Q: The target is a quercetin dioxygenase-like cupin family protein from Aminobacter: MQVTAQAKVEIASQILWFGDNLMTIRVPASAGNDQISIIECRMPQGETTPLHVNLCEDEIIHILEGTMCFRVDGRIFLAHAGQTVMAPKGIPHTFRVDSADGATCLIVTQGGDFEQMIRQMSVPAPSATLPPKAERTPETAKRFFEICAKNNIQVIGAPLP

The starting design is a 63-residue minibinder: MNKYKVLSKLLGEHYEEIFENGLNEAMDELEEFFEEIADEVSEEELYELLLEKFEEIKRRRKQ

Here is the predicted structure of the unmutated complex.
């Protein structure tokens, strides 16, 4: 029997603080040959992203807990636990966490760009808890734009209000 | 070239004004303008038109 890089591996979940969010990398893009990445995102109420476009990856968002408001291709709608939202590559999208207790979702991508952006922007989480409120400065915003761009993510507009 | 890169570049170059001066509504107006014209002009023309629009928005908001 040949033991290779494809041998079954028990993947230890990495936990990261990304801005105000707790990110748990459930399946790293490096785990398989097709670069599928699954990241669990736990987010506080009001968490949002700037409007952006993933140039090279579809982004699938499956909601585990809470309610999130999405804008995808200009259409605004709510999604609840158990529902799945597709943001295809090349399509502008953003979201906001509306539920009072925050939200948790899985983000599934292929290609490694989103995961790499998260890893580059994050620090290791000391525990599986939400981080303290992150400082927002012109310098942190500039760094966010640059790291997104390096990972084929184009920030093109404001978050949901 | 993907014309979203043009818009993103302009926004990144002006990040200080966007975040320090509360220009989120300006970003929305600029994105709407982008959608109106992006397919009608070259990338070089697009950048210049977006920049002119951004400066117009800033002037209007200072009044």
């Amino acid at each position: 029997m040949q033991v290779t890089a494809q041998a079954k591996v028990e993947i230890a979940s990495q936990i990261l603080w990304f801005g105000d969010n707790l990110m748990t990398i459930r399946v790293p893009a490096s785990a398989g040959n097709d670069q599928i990445s699954i990241i669990e995102c736990r987010m506080p109420q009001g968490e949002t992203t700037p409007l952006h476009v993933n140039l090279c990856e579809d982004e699938i968002i499956h909601i585990l807990e809470g309610t999130m408001c999405f804008r995808v291709d200009g259409r605004i709608f709510l999604a609840h636990a158990g529902q799945t939202v597709m943001a295809p590559k090349g399509i502008p999208h953003t979201f906001r966490v509306d539920s009072a207790d925050g939200a948790t979702c899985l983000i599934v991508t292929q290609g490694g760009d989103f995961e790499q952006m998260i890893r580059q922007m994050s620090v290791p989480a000391p525990s599986a808890t939400l981080p303290p409120k992150a400082e927002r400065t012109p310098e942190t915003a500039k760094r966010f734009f640059e790291i997104c761009a390096k990972n084929n993510i184009q920030v093109i507009g404001a978050p949901l209000p | 070239m993907n014309k979203y890169k043009v818009l993103s570049k302009l926004l990144g170059e002006h990040y200080e004004e966007i975040f320090e001066n509360g220009l989120n509504e300006a970003m929305d107006e600029l994105e709407e303008f982008f959608e109106e014209i992006a397919d009608e002009v070259s990338e070089e023309e697009l950048y210049e038109l977006l920049l002119e629009k951004f400066e117009e928005i800033k002037r209007r908001r200072k009044q």

How does it sit?

A: The binder uses its first two helices. On helix 1, Y4, L7 and L11 surround target I156, a strand residue, while S8 hydrogen-bonds to target Q154 and the backbone of target V155. Binder Y15, F19 and E20 meet the target helix spanning P138 to F145. On helix 2, N24 and M27 lie against target A158, and E31 forms a salt bridge with target R71. All structures and outcomes here are computed, not measured.

Q: What is the expected effect of the binder mutations L7Y/E31V?

A: They are expected to diminish binding greatly. L7 lay against target I156, and E31 met target L51 and R71. The mutant has no reliable placement, so crowding by tyrosine and loss of the salt bridge are both only possibilities.

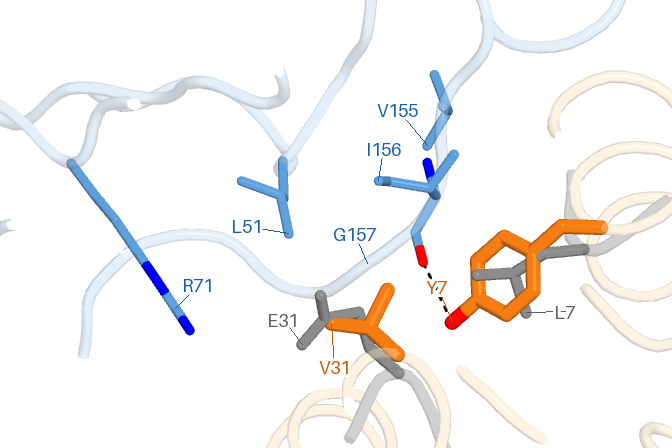
L7Y/E31V near target L51, R71 and I156, with old side chains gray, new ones orange and target residues blue. The close-ups each come from a single predicted structure, whose polar contacts are dashed; only those that persist from model to model count as bonds in the text.

Q: Does K5Q/I37V improve binding?

A: No, the prediction is roughly neutral. Glutamine rests on target L55 and Q154 as lysine did, suggesting that the charge is dispensable. Position 37, on helix 2, makes no lasting target contact either way.

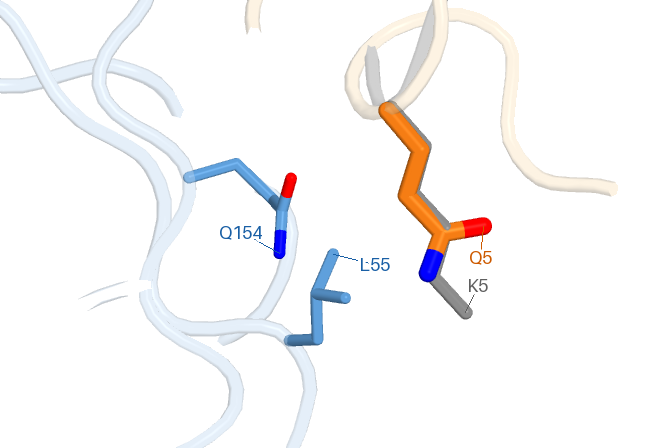
K5Q beside target L55 and Q154.

Q: Does N2W/L11E hold the target more firmly than the running best?

A: No, far less firmly in the model, which finds no convincing arrangement. Loop residue N2 only grazed target L55, whereas L11 nestled against target F145 and I156. Burying a charge there is the likelier problem, though the mutations are not separated.

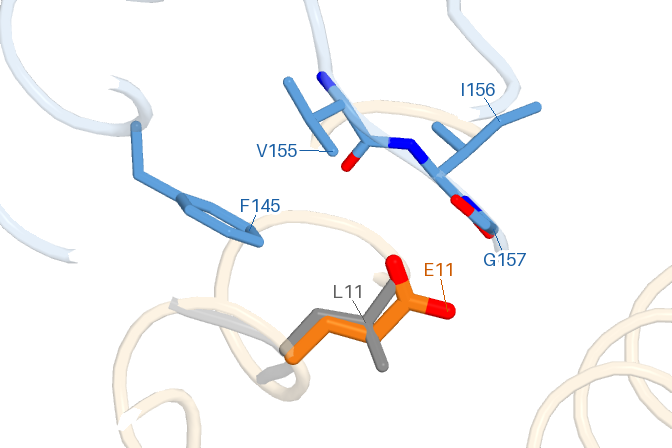
L11E laid onto the earlier pose, near target F145 and I156.

Q: What should F19M/K58I do to binding?

A: Essentially no effect is expected. F19 leaned on target A141 and F145, while methionine only brushes target P138 and A141, so those ring contacts seem dispensable here. Position 58, on helix 3, stays out of the interface.

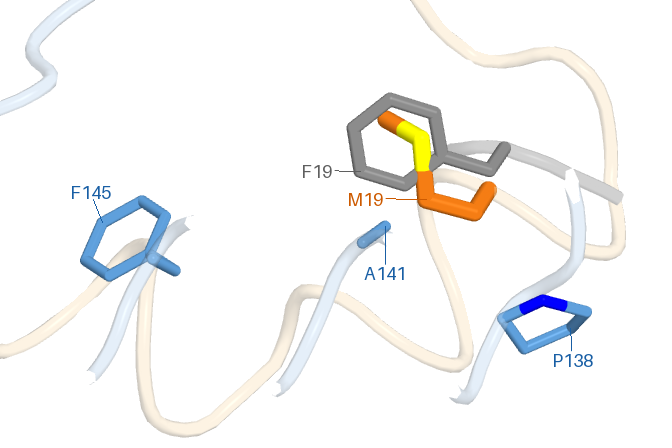
F19M beside target P138, A141 and F145.

Q: Does L7Y/E16V improve binding?

A: No, predicted binding is much worse, with no dependable pose. E16, on helix 1, only skimmed target P138. Both mutants carrying L7Y fare badly, which suggests that tyrosine is too bulky beside target I156.

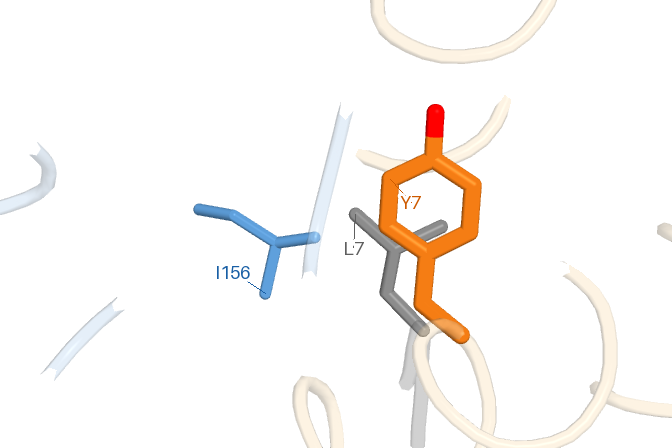
L7Y beside target I156.

Q: Is the target bound more firmly with K5Q/E31Y?

A: Yes, more firmly by prediction, and this becomes the running best. Q5 keeps its contacts with target L55 and Q154. Y31 gives up the salt bridge to target R71 but retains target L51 and reaches target I156. Since K5Q appeared in a neutral mutant, the ring's broader nonpolar contact is the probable cause.

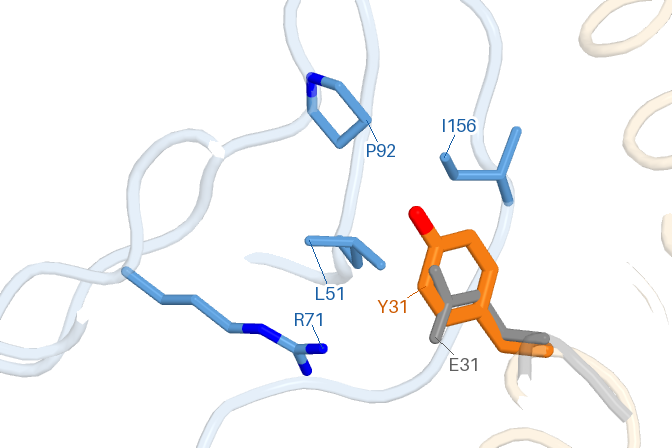
E31Y among target L51, R71, P92 and I156.

Q: On that background, what is expected of F19Q/Y31L?

A: Binding is expected to fall sharply. In the running best, F19 covers target R136, T137, P138 and A141, and Y31 spans target L51 and I156. Removing both rings may cost too much packing, but the mutant cannot be placed reliably enough to tell.

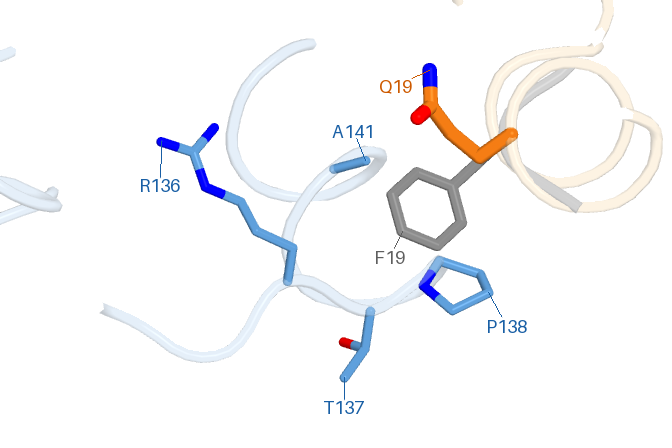
F19Q laid onto the earlier pose, near target R136, T137, P138 and A141.

Q: Does Y4L/L7M improve binding?

A: No, it is predicted to be far worse, and its position is uncertain. Y4 fitted against target V53, P92 and I156, with L7 also on target I156. Leucine may underfill the ring's space, or flexible methionine may pack poorly.

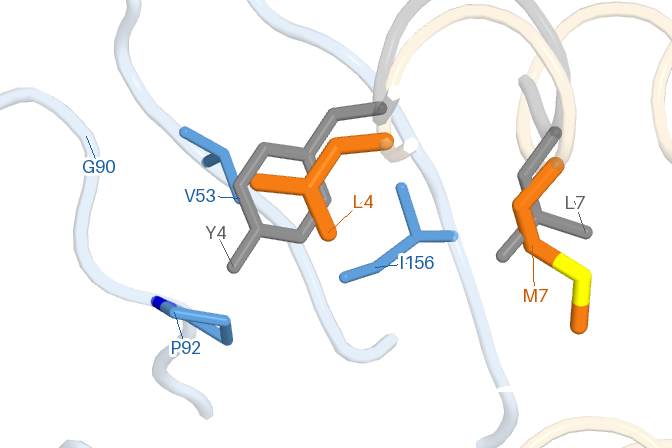
Y4L/L7M near target V53, P92 and I156.

Q: Does L7I/L23A give a firmer hold?

A: Yes, the modelled hold is firmer, and both mutations carry forward. I7 touches target I156 as leucine did, and loop position 23 has no lasting target contact before or after. F19 actually loses target R136 and T137, and E20 loses target P138, so the contacts do not explain the gain.

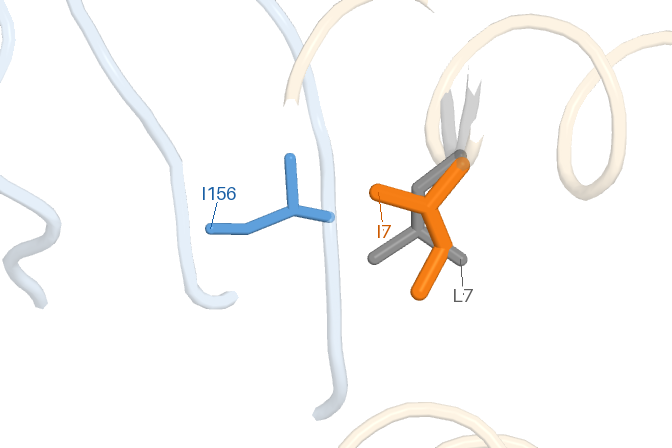
L7I beside target I156.

Q: What is the expected effect of L11V/N24S?

A: It is expected to weaken binding greatly. L11 now touches only target I156, and valine adds target F145. However, N24 lay against target A158 and P159, while the shorter serine merely grazes target A158. F19 also shifts from target P138 to target P50. A looser grip on the target loop may contribute, as may valine's smaller size.

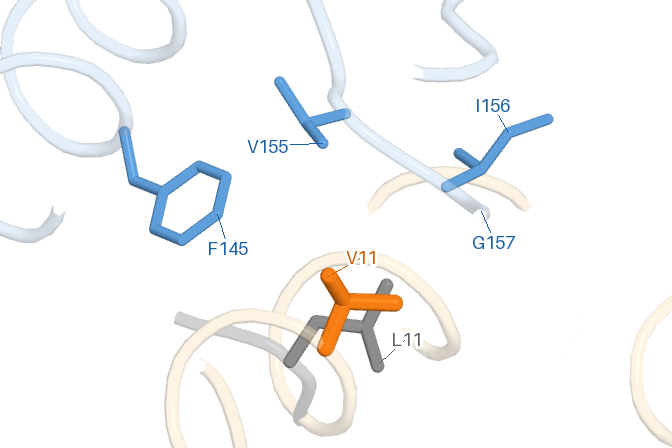
L11V beside target F145 and I156.

Q: Does Y15H/F19L improve binding?

A: No, computed binding is much worse, and no trustworthy pose emerges. Y15 covered target P138, A141 and F145, with F19 also on target P138. Since F19M was tolerated earlier, suspicion leans toward the smaller, more polar histidine, though neither mutation is isolated.

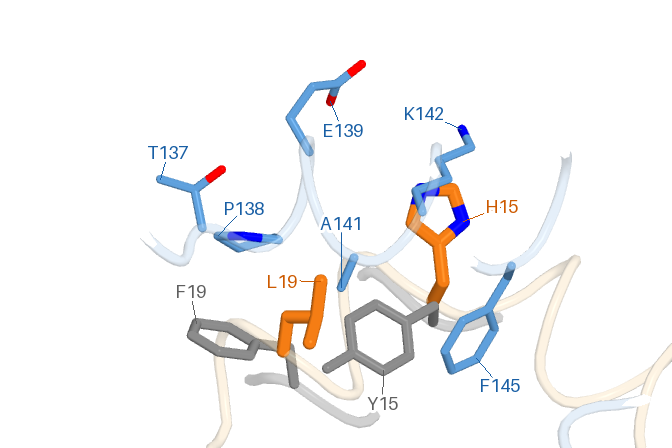
Y15H/F19L laid onto the earlier pose, near target P138, A141 and F145.

Q: Does L11I alone leave the target more firmly bound?

A: Yes, more firmly in the prediction, making it the running best. Isoleucine keeps target I156 and adds target F145, while Y15 gains target K142. Its branched shape plausibly fits better between the target's strand and helix. Valine reached the same two residues in a much poorer mutant, so touching them is not sufficient.

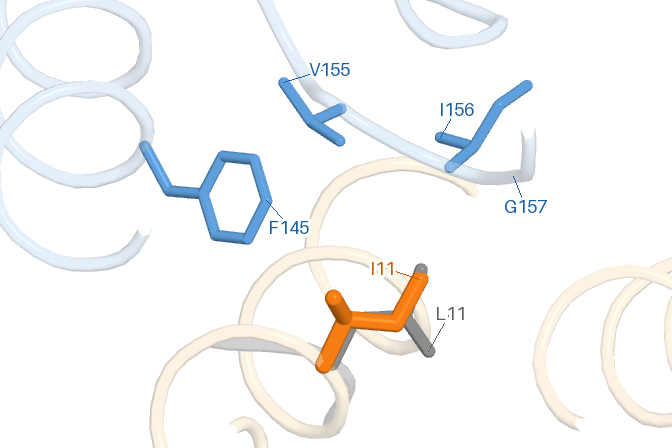
L11I beside target F145 and I156.

Q: What should L10V/E16D do?

A: It is expected to diminish binding. E16 sat near the like charge of target E139, and aspartate instead forms a salt bridge with target K142. Position 10, on helix 1, stays off the target. Yet I11 loses target F145 and Y15 loses target P138, so lost nonpolar packing may outweigh the better charge pairing.

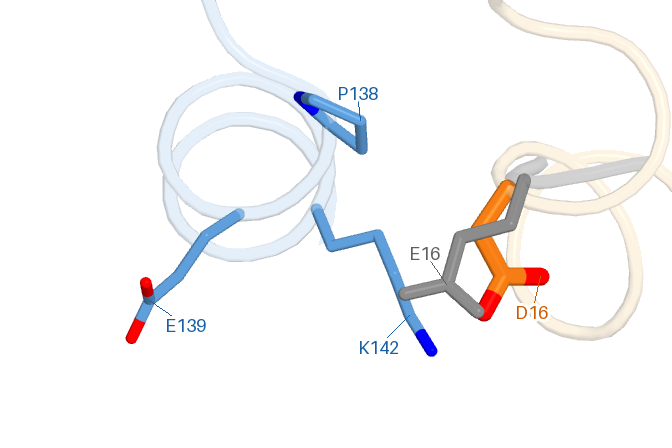
E16D near target P138, E139 and K142.

Q: Does G12S/E40K improve binding?

A: No, it is predicted to be about neutral. G12, on helix 1, brushes target K142, and serine adds only glancing contact with target F145 and E146. Y15 loses target K142, and position 40, on helix 2, remains outside the interface.

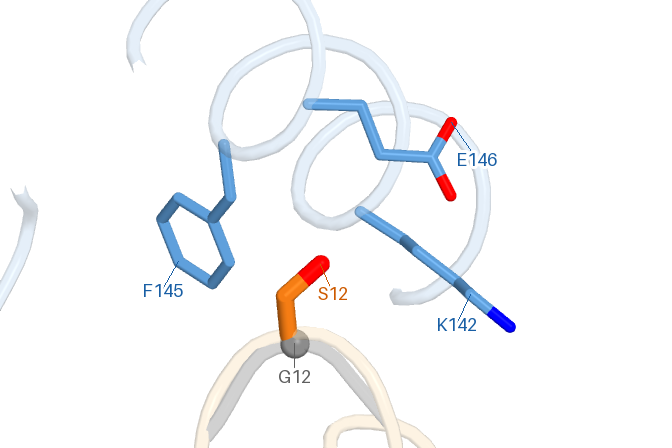
G12S near target K142, F145 and E146.

Q: Is the hold firmer with G12S/A38K?

A: No, about as firm in the model. Serine makes the same light contacts, and Y15 again loses target K142. Neither alanine nor lysine at position 38, on helix 2, engages the target steadily.

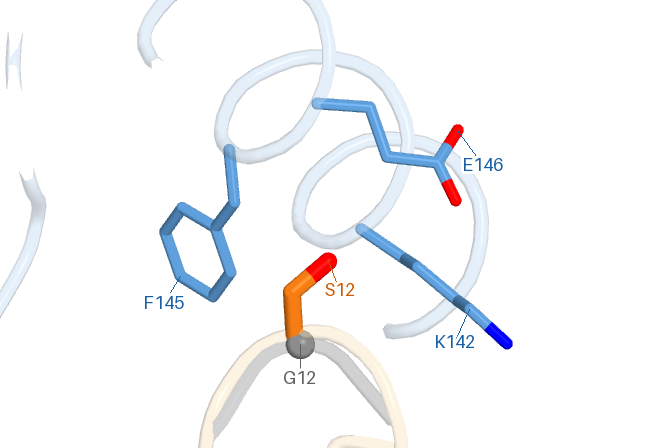
G12S beside target K142, F145 and E146.

Q: What is expected from G12S by itself?

A: No real effect is expected. The same small exchange of contacts recurs, which suggests that E40K and A38K were not masking a benefit from serine. Glycine stays.

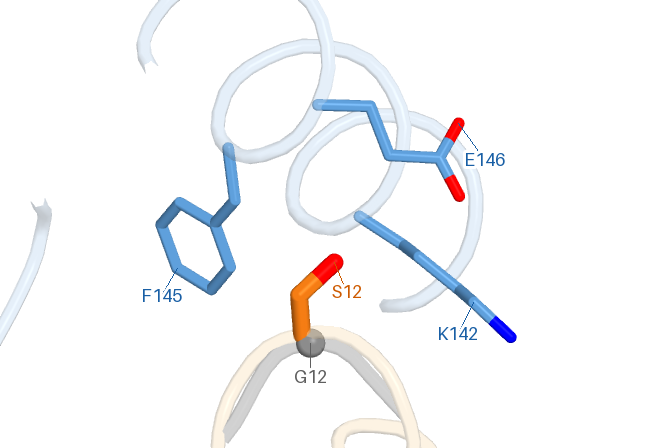
G12S with target K142, F145 and E146.

Q: Does D28N/Y31M improve binding?

A: No, predicted binding is far worse. Position 28, on helix 2, skims target A158 either way. M31 keeps target I156 but loses target L51, and Y15 loses target K142. A rigid ring may bridge the two strand residues better than methionine, although D28N could share the blame.

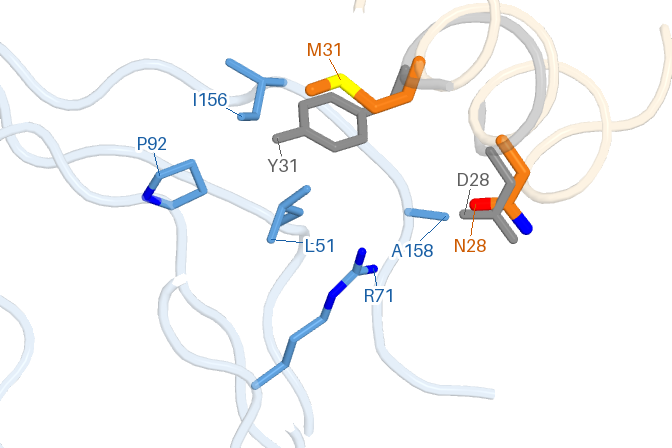
D28N/Y31M near target L51, I156 and A158.

Q: Does G12S/K62R bind more firmly than the running best?

A: No, about as firmly by prediction. Serine again grazes target K142, F145 and E146 as Y15 lets go of target K142. K62R preserves a positive charge on helix 3, without lasting target contact.

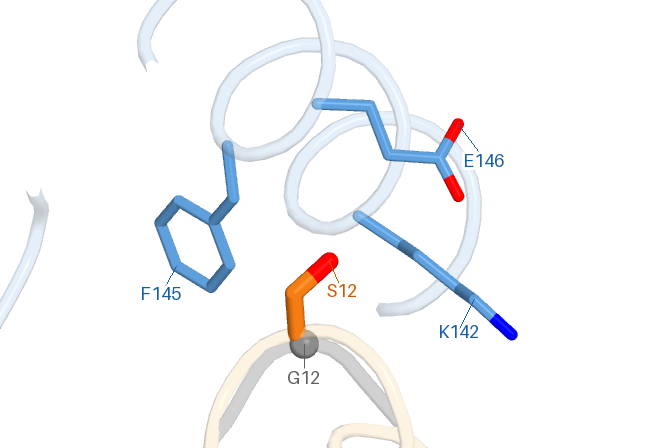
G12S alongside target K142, F145 and E146.

Q: What is the expected effect of Y4V/Y31E?

A: A large loss of binding is expected. V4 keeps target V53 and picks up target Q154, but loses target P92 and I156. E31 still touches target L51 and I156, now placing a charge by those nonpolar side chains. Y15 also loses target K142, and N24 loses target P159. Either missing ring could account for the decline.

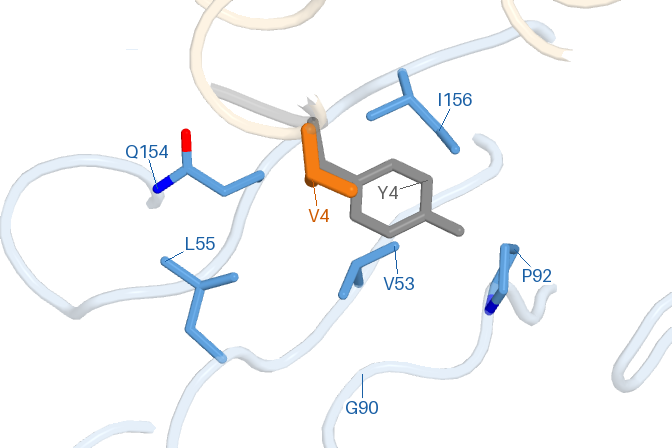
Y4V near target V53, P92, Q154 and I156.

Q: Which design is best overall?

A: The one carrying K5Q/L7I/L11I/L23A/E31Y, which has a confidently modelled interface and is predicted to bind far better than the start: MNKYQVISKLIGEHYEEIFENGANEAMDELYEFFEEIADEVSEEELYELLLEKFEEIKRRRKQ

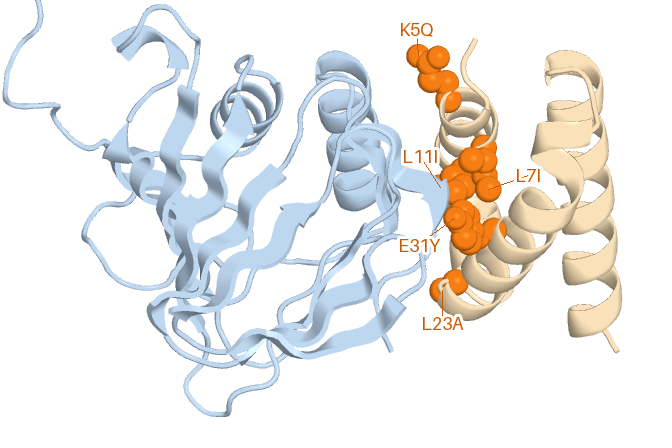
The final complex, with the target pale blue, the binder pale orange and side chains that differ from the start as orange spheres.

Q: What does this target want from a binder?

A: The predictions favor close nonpolar packing around target I156, supplied by binder Y4, I7, I11 and Y31. They favor tyrosines at 4 and 31, which also reach target V53 and P92, and target L51, respectively. Isoleucine suits 7 and 11, although only L11I shows its benefit alone, and L7I comes paired with L23A.

Around that core, Y15 covers the target helix, Q5 rests on target L55 and Q154, and N24 meets target A158 and P159. S8 supplies hydrogen bonds and M27 adds packing, but neither is varied. Position 19 tolerates methionine in the starting design, and G12S and most mutations away from the interface make little difference.

The predictions argue against tyrosine at 7, a charge at 11, shortening N24, and replacing the tyrosines at 4, 15 or 31 with smaller side chains, with the caution that all of this comes from paired mutations. They also appear to favor preserving nonpolar packing over gaining a salt bridge.